Client: The target is a putative two-component regulator from Campylobacter sputorum.

Target sequence: MSLNEHKLLWLFIHNIDKIVSYDMINEYVYFGKDTQKSSIHNAITRLKKSLGDIDIINIPSIGYTLKKYKE

Starting minibinder: SDRELFARFFISFFARRFEGKGVSPKAIRVMGRTLVEGADLKSKEDLKKRLERELRKNGAPVKEDHLKAVAKYKDFALNMLKAENQ

The two are predicted to dock like this:
């Protein structure tokens, strides 16, 4: 798993149950660069493959959210 | 702390994996915390041994499926913790 994928997961971990916008991902993971949405989607797909099925939900046009599993 | 948040992430992660399989919430918490606390152990076998000890200490059954599930993520957890410190 790449450094950017580790940073992406840390961003989600700090924001469980909150919206992680494309702007937040660009700022934190990609140093403020305007990264294509397809590239971000691919990074999330690779993250899911590395961990197995984790509950990251796509919020169209906005970003993603990592949902806390109910106890 | 980042370690605490990461442990909570894995607790949630294992809770999903073992939903409906008769694994107590206490056992799930032990699995997630032990993974993060033991990620820097020398080997997956050492992590399994620590998890066995912690499960017994908490009155939870020791099952190979639980040991394997935690050990599978040792290297991932170590790399995550290293990346946070960089």

Consultant: However plausible, the structures and binding effects here are predictions, not measurements.

Client: In the first trial, how does E19K+E84Q compare with the starting design in affinity?

Consultant: It is predicted to outperform it, and becomes the baseline. In a binder loop, K19 still rests on target Y69 but loses the glutamate's hydrogen bond. On helix 4, Q84 keeps the contact with target W10. These contacts don't explain the gain.

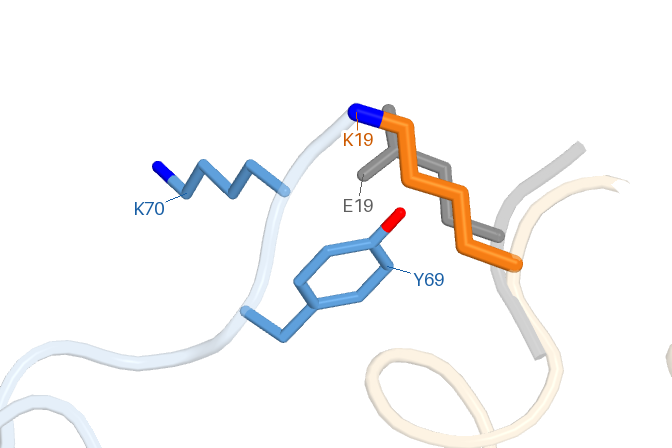
E19K beside target Y69 and K70, with the old side chain gray, the new one orange and target residues blue. Throughout, dashed lines are the polar contacts of just the one model drawn; some don't hold up in repeat predictions, and the text doesn't count them.

Client: Would L5E+A15R+Q84R be preferred over the baseline?

Consultant: No, the baseline is predicted to bind far better. Binder L5, A15 and Q84 lie against target H14, Y69 and W10 respectively. All become charged, but the variant cannot be placed reliably, so the cause is unclear.

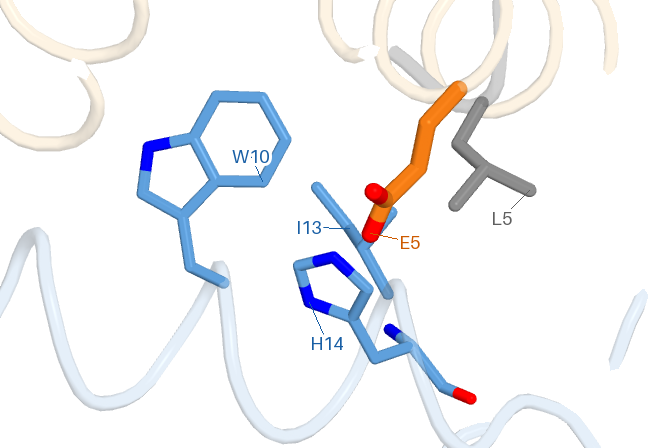
L5E laid onto the earlier design's pose, with target W10, I13 and H14.

Client: Is F13M+K68N an upgrade or a downgrade?

Consultant: A predicted downgrade. On helix 1, F13 contacts target L51 and I54, while methionine trades L51 for D53. Binder R16 also loses its salt bridge to target D53, which may contribute. Binder position 68 makes no lasting contact either way.

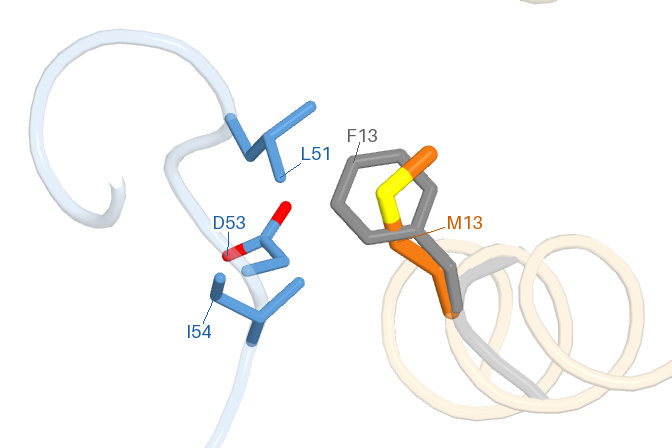
F13M with target L51, D53 and I54.

Client: Would F76V+Q84R lose grip on the target?

Consultant: Yes, its modelled grip loosens greatly. On helix 4, F76 nestles against target M1, L9 and L51. The smaller valine misses L9, and R84 leaves target W10. Poorer coverage of this nonpolar surface is a likely cause.

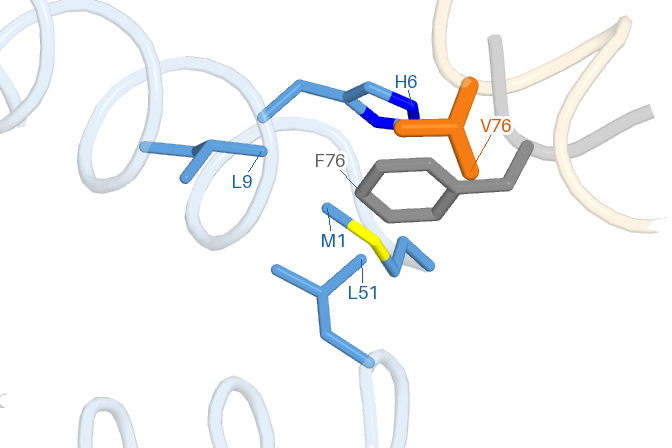
F76V with target M1, H6, L9 and L51.

Client: With S12I+Q86I, does the binder become less sticky toward the target?

Consultant: Yes, less sticky in the prediction. On helix 1, I12 touches target I16, K68 and Y69 but cannot make serine's hydrogen bond to the Y69 backbone. The terminal I86 reaches target W10, while binder Y73 lets go of target L51. The added packing apparently fails to repay the losses.

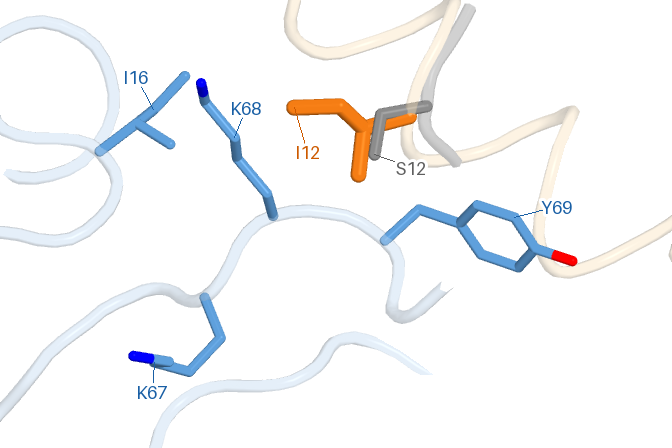
S12I with target I16, K67, K68 and Y69.

Client: Is R16H+M80I predicted to bind more strongly?

Consultant: No, it is predicted to bind far more weakly, with no reliable placement. In the baseline, binder R16 forms a salt bridge with target D53, and binder M80 lies across target H6, L9 and W10. Histidine is shorter and mostly neutral, and isoleucine is branched and less flexible, so either could be responsible.

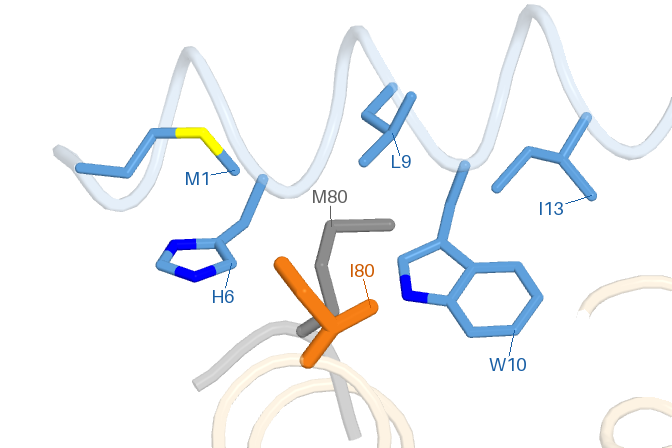
M80I with target M1, H6, L9, W10 and I13.

Client: How does F6L+R17K+Q84R compare with the baseline in affinity?

Consultant: The predictions match closely, so the baseline stays. On helix 1, L6 keeps target W10 but loses I13, and K17 gives up faint contacts with target L51 and D53. R84 stays on target W10 and adds a hydrogen bond to H14, perhaps offsetting those losses.

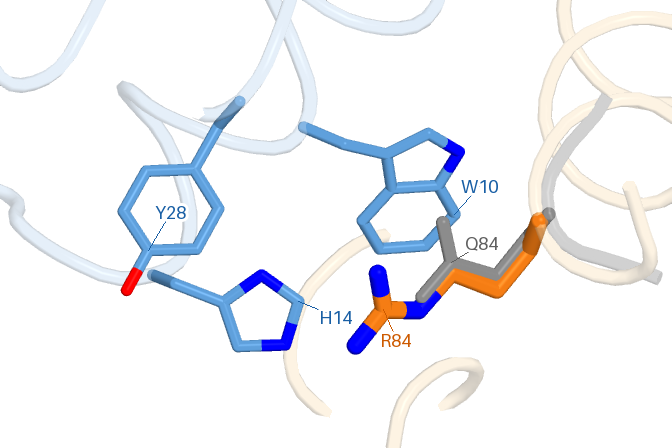
Q84R with target W10, H14 and Y28.

Client: Would L5E+F76V+Q84R be preferred for engaging the target?

Consultant: No, the baseline is expected to bind far better. The variant replaces side chains resting on target H14, the L9 and L51 patch, and W10, and has no trustworthy pose. Each mutation has already appeared in a large loss, but never alone.

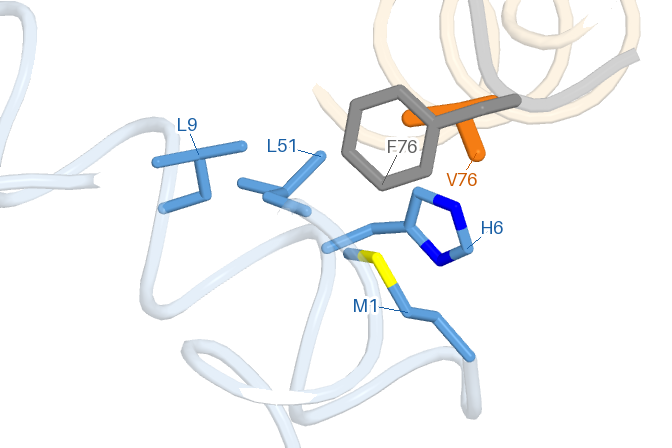
F76V with target M1, H6, L9 and L51.

Client: For binding, is L5N+R17H+Q86F an upgrade or a downgrade?

Consultant: A large predicted downgrade. N5 still meets target H14, H17 only grazes target D53, and F86 settles on target L3. Binder R16 loses its salt bridge to D53, but the contacts don't readily explain so large a drop.

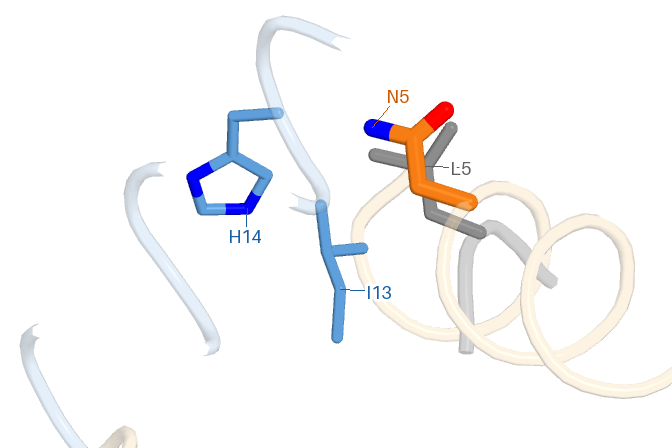
L5N with target I13 and H14.

Client: If F9Y+M80S were made, would it lose grip?

Consultant: Yes, its computed grip loosens sharply. On helix 1, F9 sits among target L9, I13, L51 and L66, whereas tyrosine touches only I13 and I54. S80 hydrogen-bonds to target H6 but loses methionine's packing. Both put hydroxyls on largely nonpolar surface, probably a poor match.

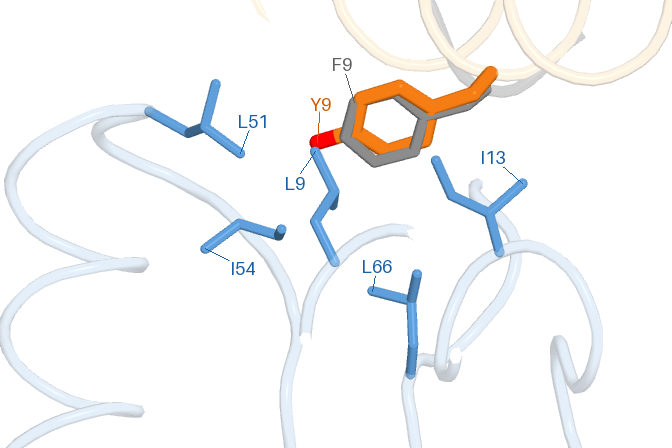
F9Y with target L9, I13, L51, I54 and L66.

Client: Does F6L+R8E make the binder less sticky?

Consultant: No, it is predicted to become stickier, and both mutations join the baseline. L6 again keeps target W10 and releases I13. Nearby on helix 1, R8 has no steady contact, while E8 brushes target K68. Reversing the charge near that lysine may help, though its effect isn't isolated.

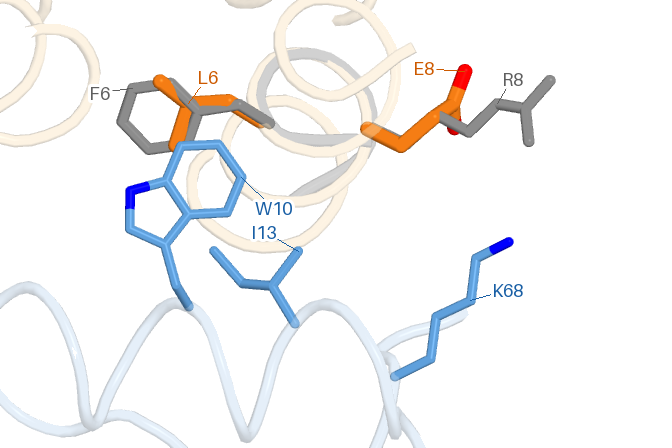
F6L+R8E with target W10, I13 and K68.

Client: Is L5A+E8N+N79A predicted to bind more strongly?

Consultant: No, its predicted binding is weaker. A5 only skims target I13 and H14, where leucine lies against H14, and the neutral N8 loses touch with target K68. Binder position 79 keeps target H6, but Y73 leaves target L51. Any of these losses could matter.

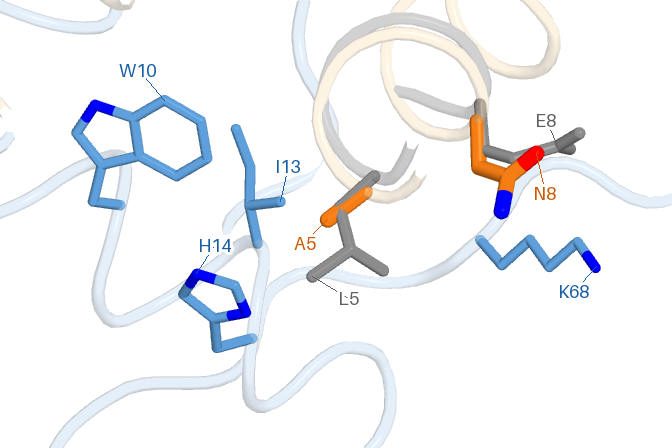
L5A+E8N with target W10, I13, H14 and K68.

Client: How does the affinity of A60L+A83L compare with the baseline's?

Consultant: It falls short in the prediction. Near the end of helix 4, A83 touches only target H6, while leucine adds L3, K7 and W10. Binder loop position 60 stays off the target. The contacts don't account for the decline.

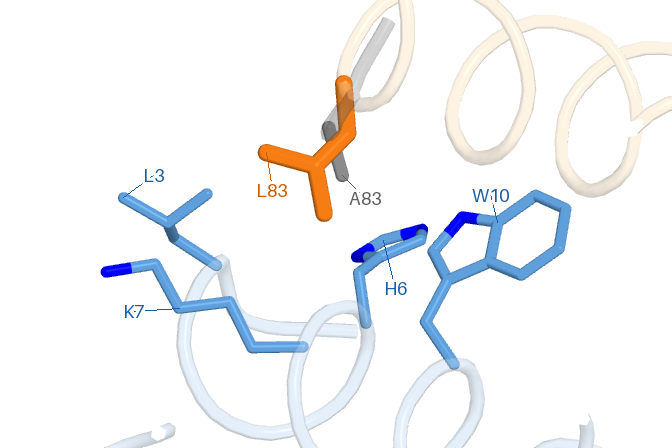
A83L with target L3, H6, K7 and W10.

Client: Would F13M+K68N+A83L be preferred over the baseline?

Consultant: No, neither is predicted to bind better, so nothing carries forward. L83 spreads over the same wider patch, and M13 now keeps target L51 and I54 while adding D53. Binder L5 slips off target H14, possibly cancelling a gain.

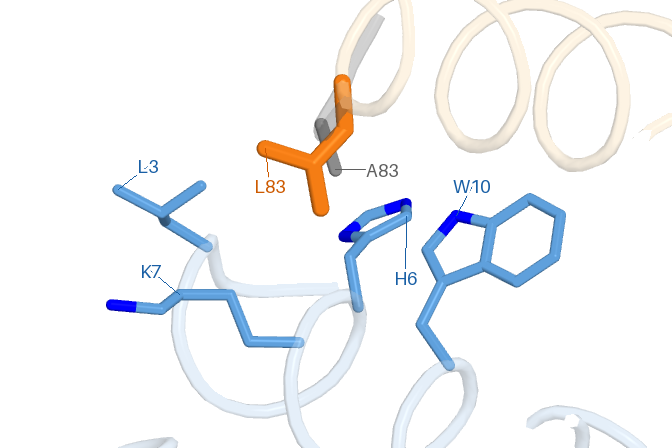
A83L beside target L3, H6, K7 and W10.

Client: Is F13M+L35A+A83L an upgrade or a downgrade?

Consultant: A predicted upgrade, and the new baseline. M13 and L83 broaden their contacts as in the previous trial. The difference is L35A, on helix 2, in place of K68N. Neither binder position steadily touches the target, so an indirect effect, perhaps on how the helices settle, is plausible.

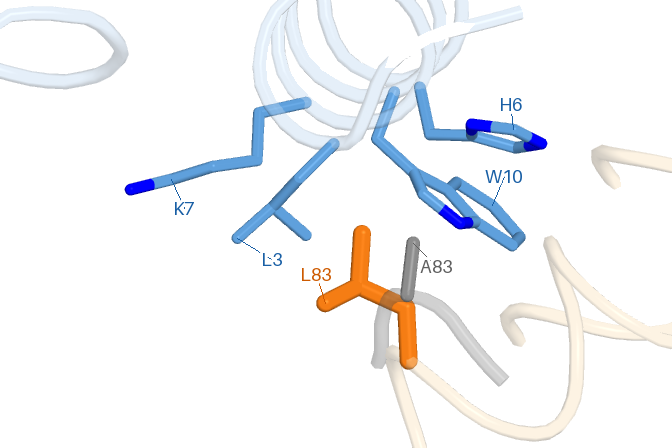
A83L and target residues L3, H6, K7 and W10.

Client: Would E8I+S12A+P25D lose grip on the target?

Consultant: Yes, its grip is expected to loosen. In this baseline, binder E8 forms a salt bridge with target K68, and S12 hydrogen-bonds to the backbone of target Y69. Their nonpolar replacements can do neither. D25, on helix 2, gains a hydrogen bond to Y69, apparently too little to compensate.

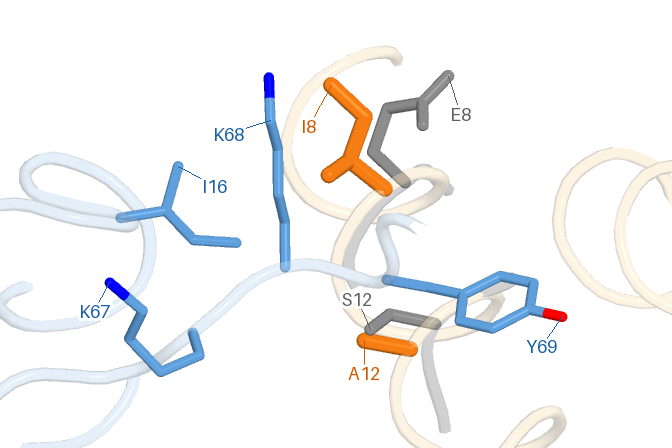
S12A+E8I with target I16, K67, K68 and Y69.

Client: With P25E+F76W, does the binder become less sticky?

Consultant: Yes, it is modelled as less sticky. W76 keeps phenylalanine's partners and adds target L47 and S50, while E25 loses proline's faint contact with target E71. The larger ring may fit awkwardly, or the proline may help shape the binder, but the contacts don't settle it.

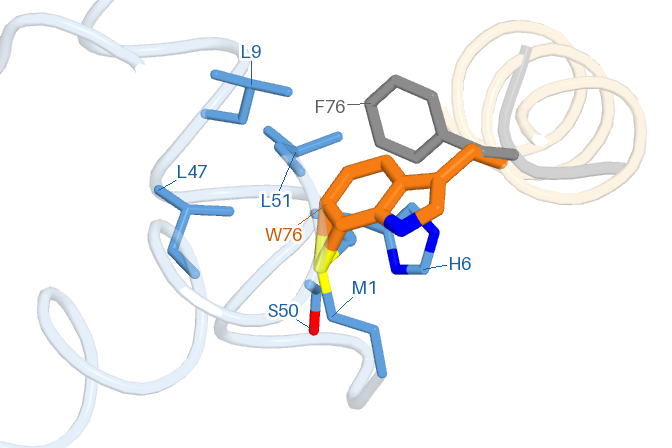
F76W with target M1, H6, L9, L47, S50 and L51.

Client: Is L5E+L6F predicted to bind more strongly?

Consultant: No, predicted binding is comparable, and the baseline stays. E5 swaps packing against target H14 for a hydrogen bond, as binder D2 loses its own bond to that histidine. F6 regains target I13, while binder F9 and M13 lose target L51. These exchanges seem to balance.

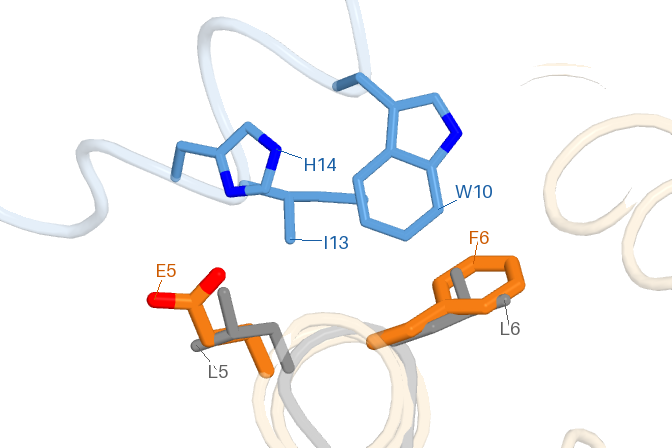
L6F+L5E with target W10, I13 and H14.

Client: How does D2G+P25F compare with the baseline in affinity?

Consultant: It is a close predicted match and is not kept. At the start of helix 1, G2 loses the hydrogen bond to target H14 and most contact with W10. F25 leans on target Y69 and E71, which may compensate, although binder K19 leaves Y69.

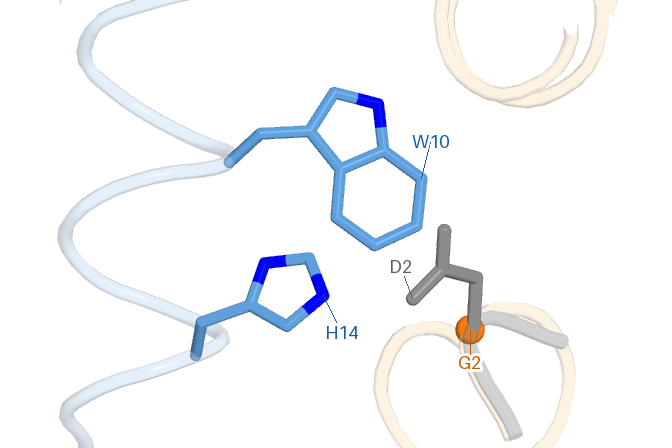
D2G with target W10 and H14.

Client: Which design is best overall?

Consultant: The one carrying F6L+R8E+F13M+E19K+L35A+A83L+E84Q. It is predicted to bind far better than the start, with a confidently modelled interface.

Its sequence: SDRELLAEFFISMFARRFKGKGVSPKAIRVMGRTAVEGADLKSKEDLKKRLERELRKNGAPVKEDHLKAVAKYKDFALNMLKLQNQ

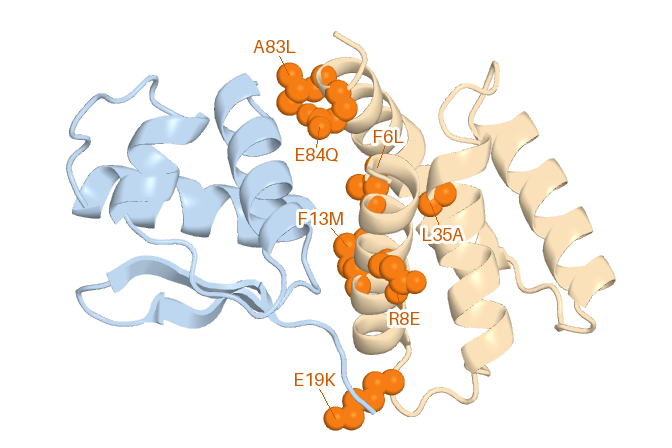
The whole final complex, with the target pale blue, the binder pale orange and side chains that differ from the start as orange spheres.

Client: What does this target want from a binder?

Consultant: The predictions favor a hydrophobic center built from binder helices 1 and 4. Phenylalanines at 9 and 76 and methionine at 80 cover the surface around target L9, I13 and L51. Leucines at 6 and 83 meet target W10, and M13 lies by target I54, though M13 and L83 come out ahead only in the combination with L35A.

Around that center, they favor matched polar groups: binder E8 facing target K68, S12 bonding to the backbone of target Y69, R16 reaching the acidic target D53 and D55, and Y73 bonding to the backbone of target L51.

They disfavor variants that shrink the central side chains or make them polar, remove the hydroxyl at binder position 12, or neutralize E8 or R16. Extra bulk, as with W76, is no assurance of better predicted binding. Because every trial combines mutations, these preferences for individual positions remain inferences.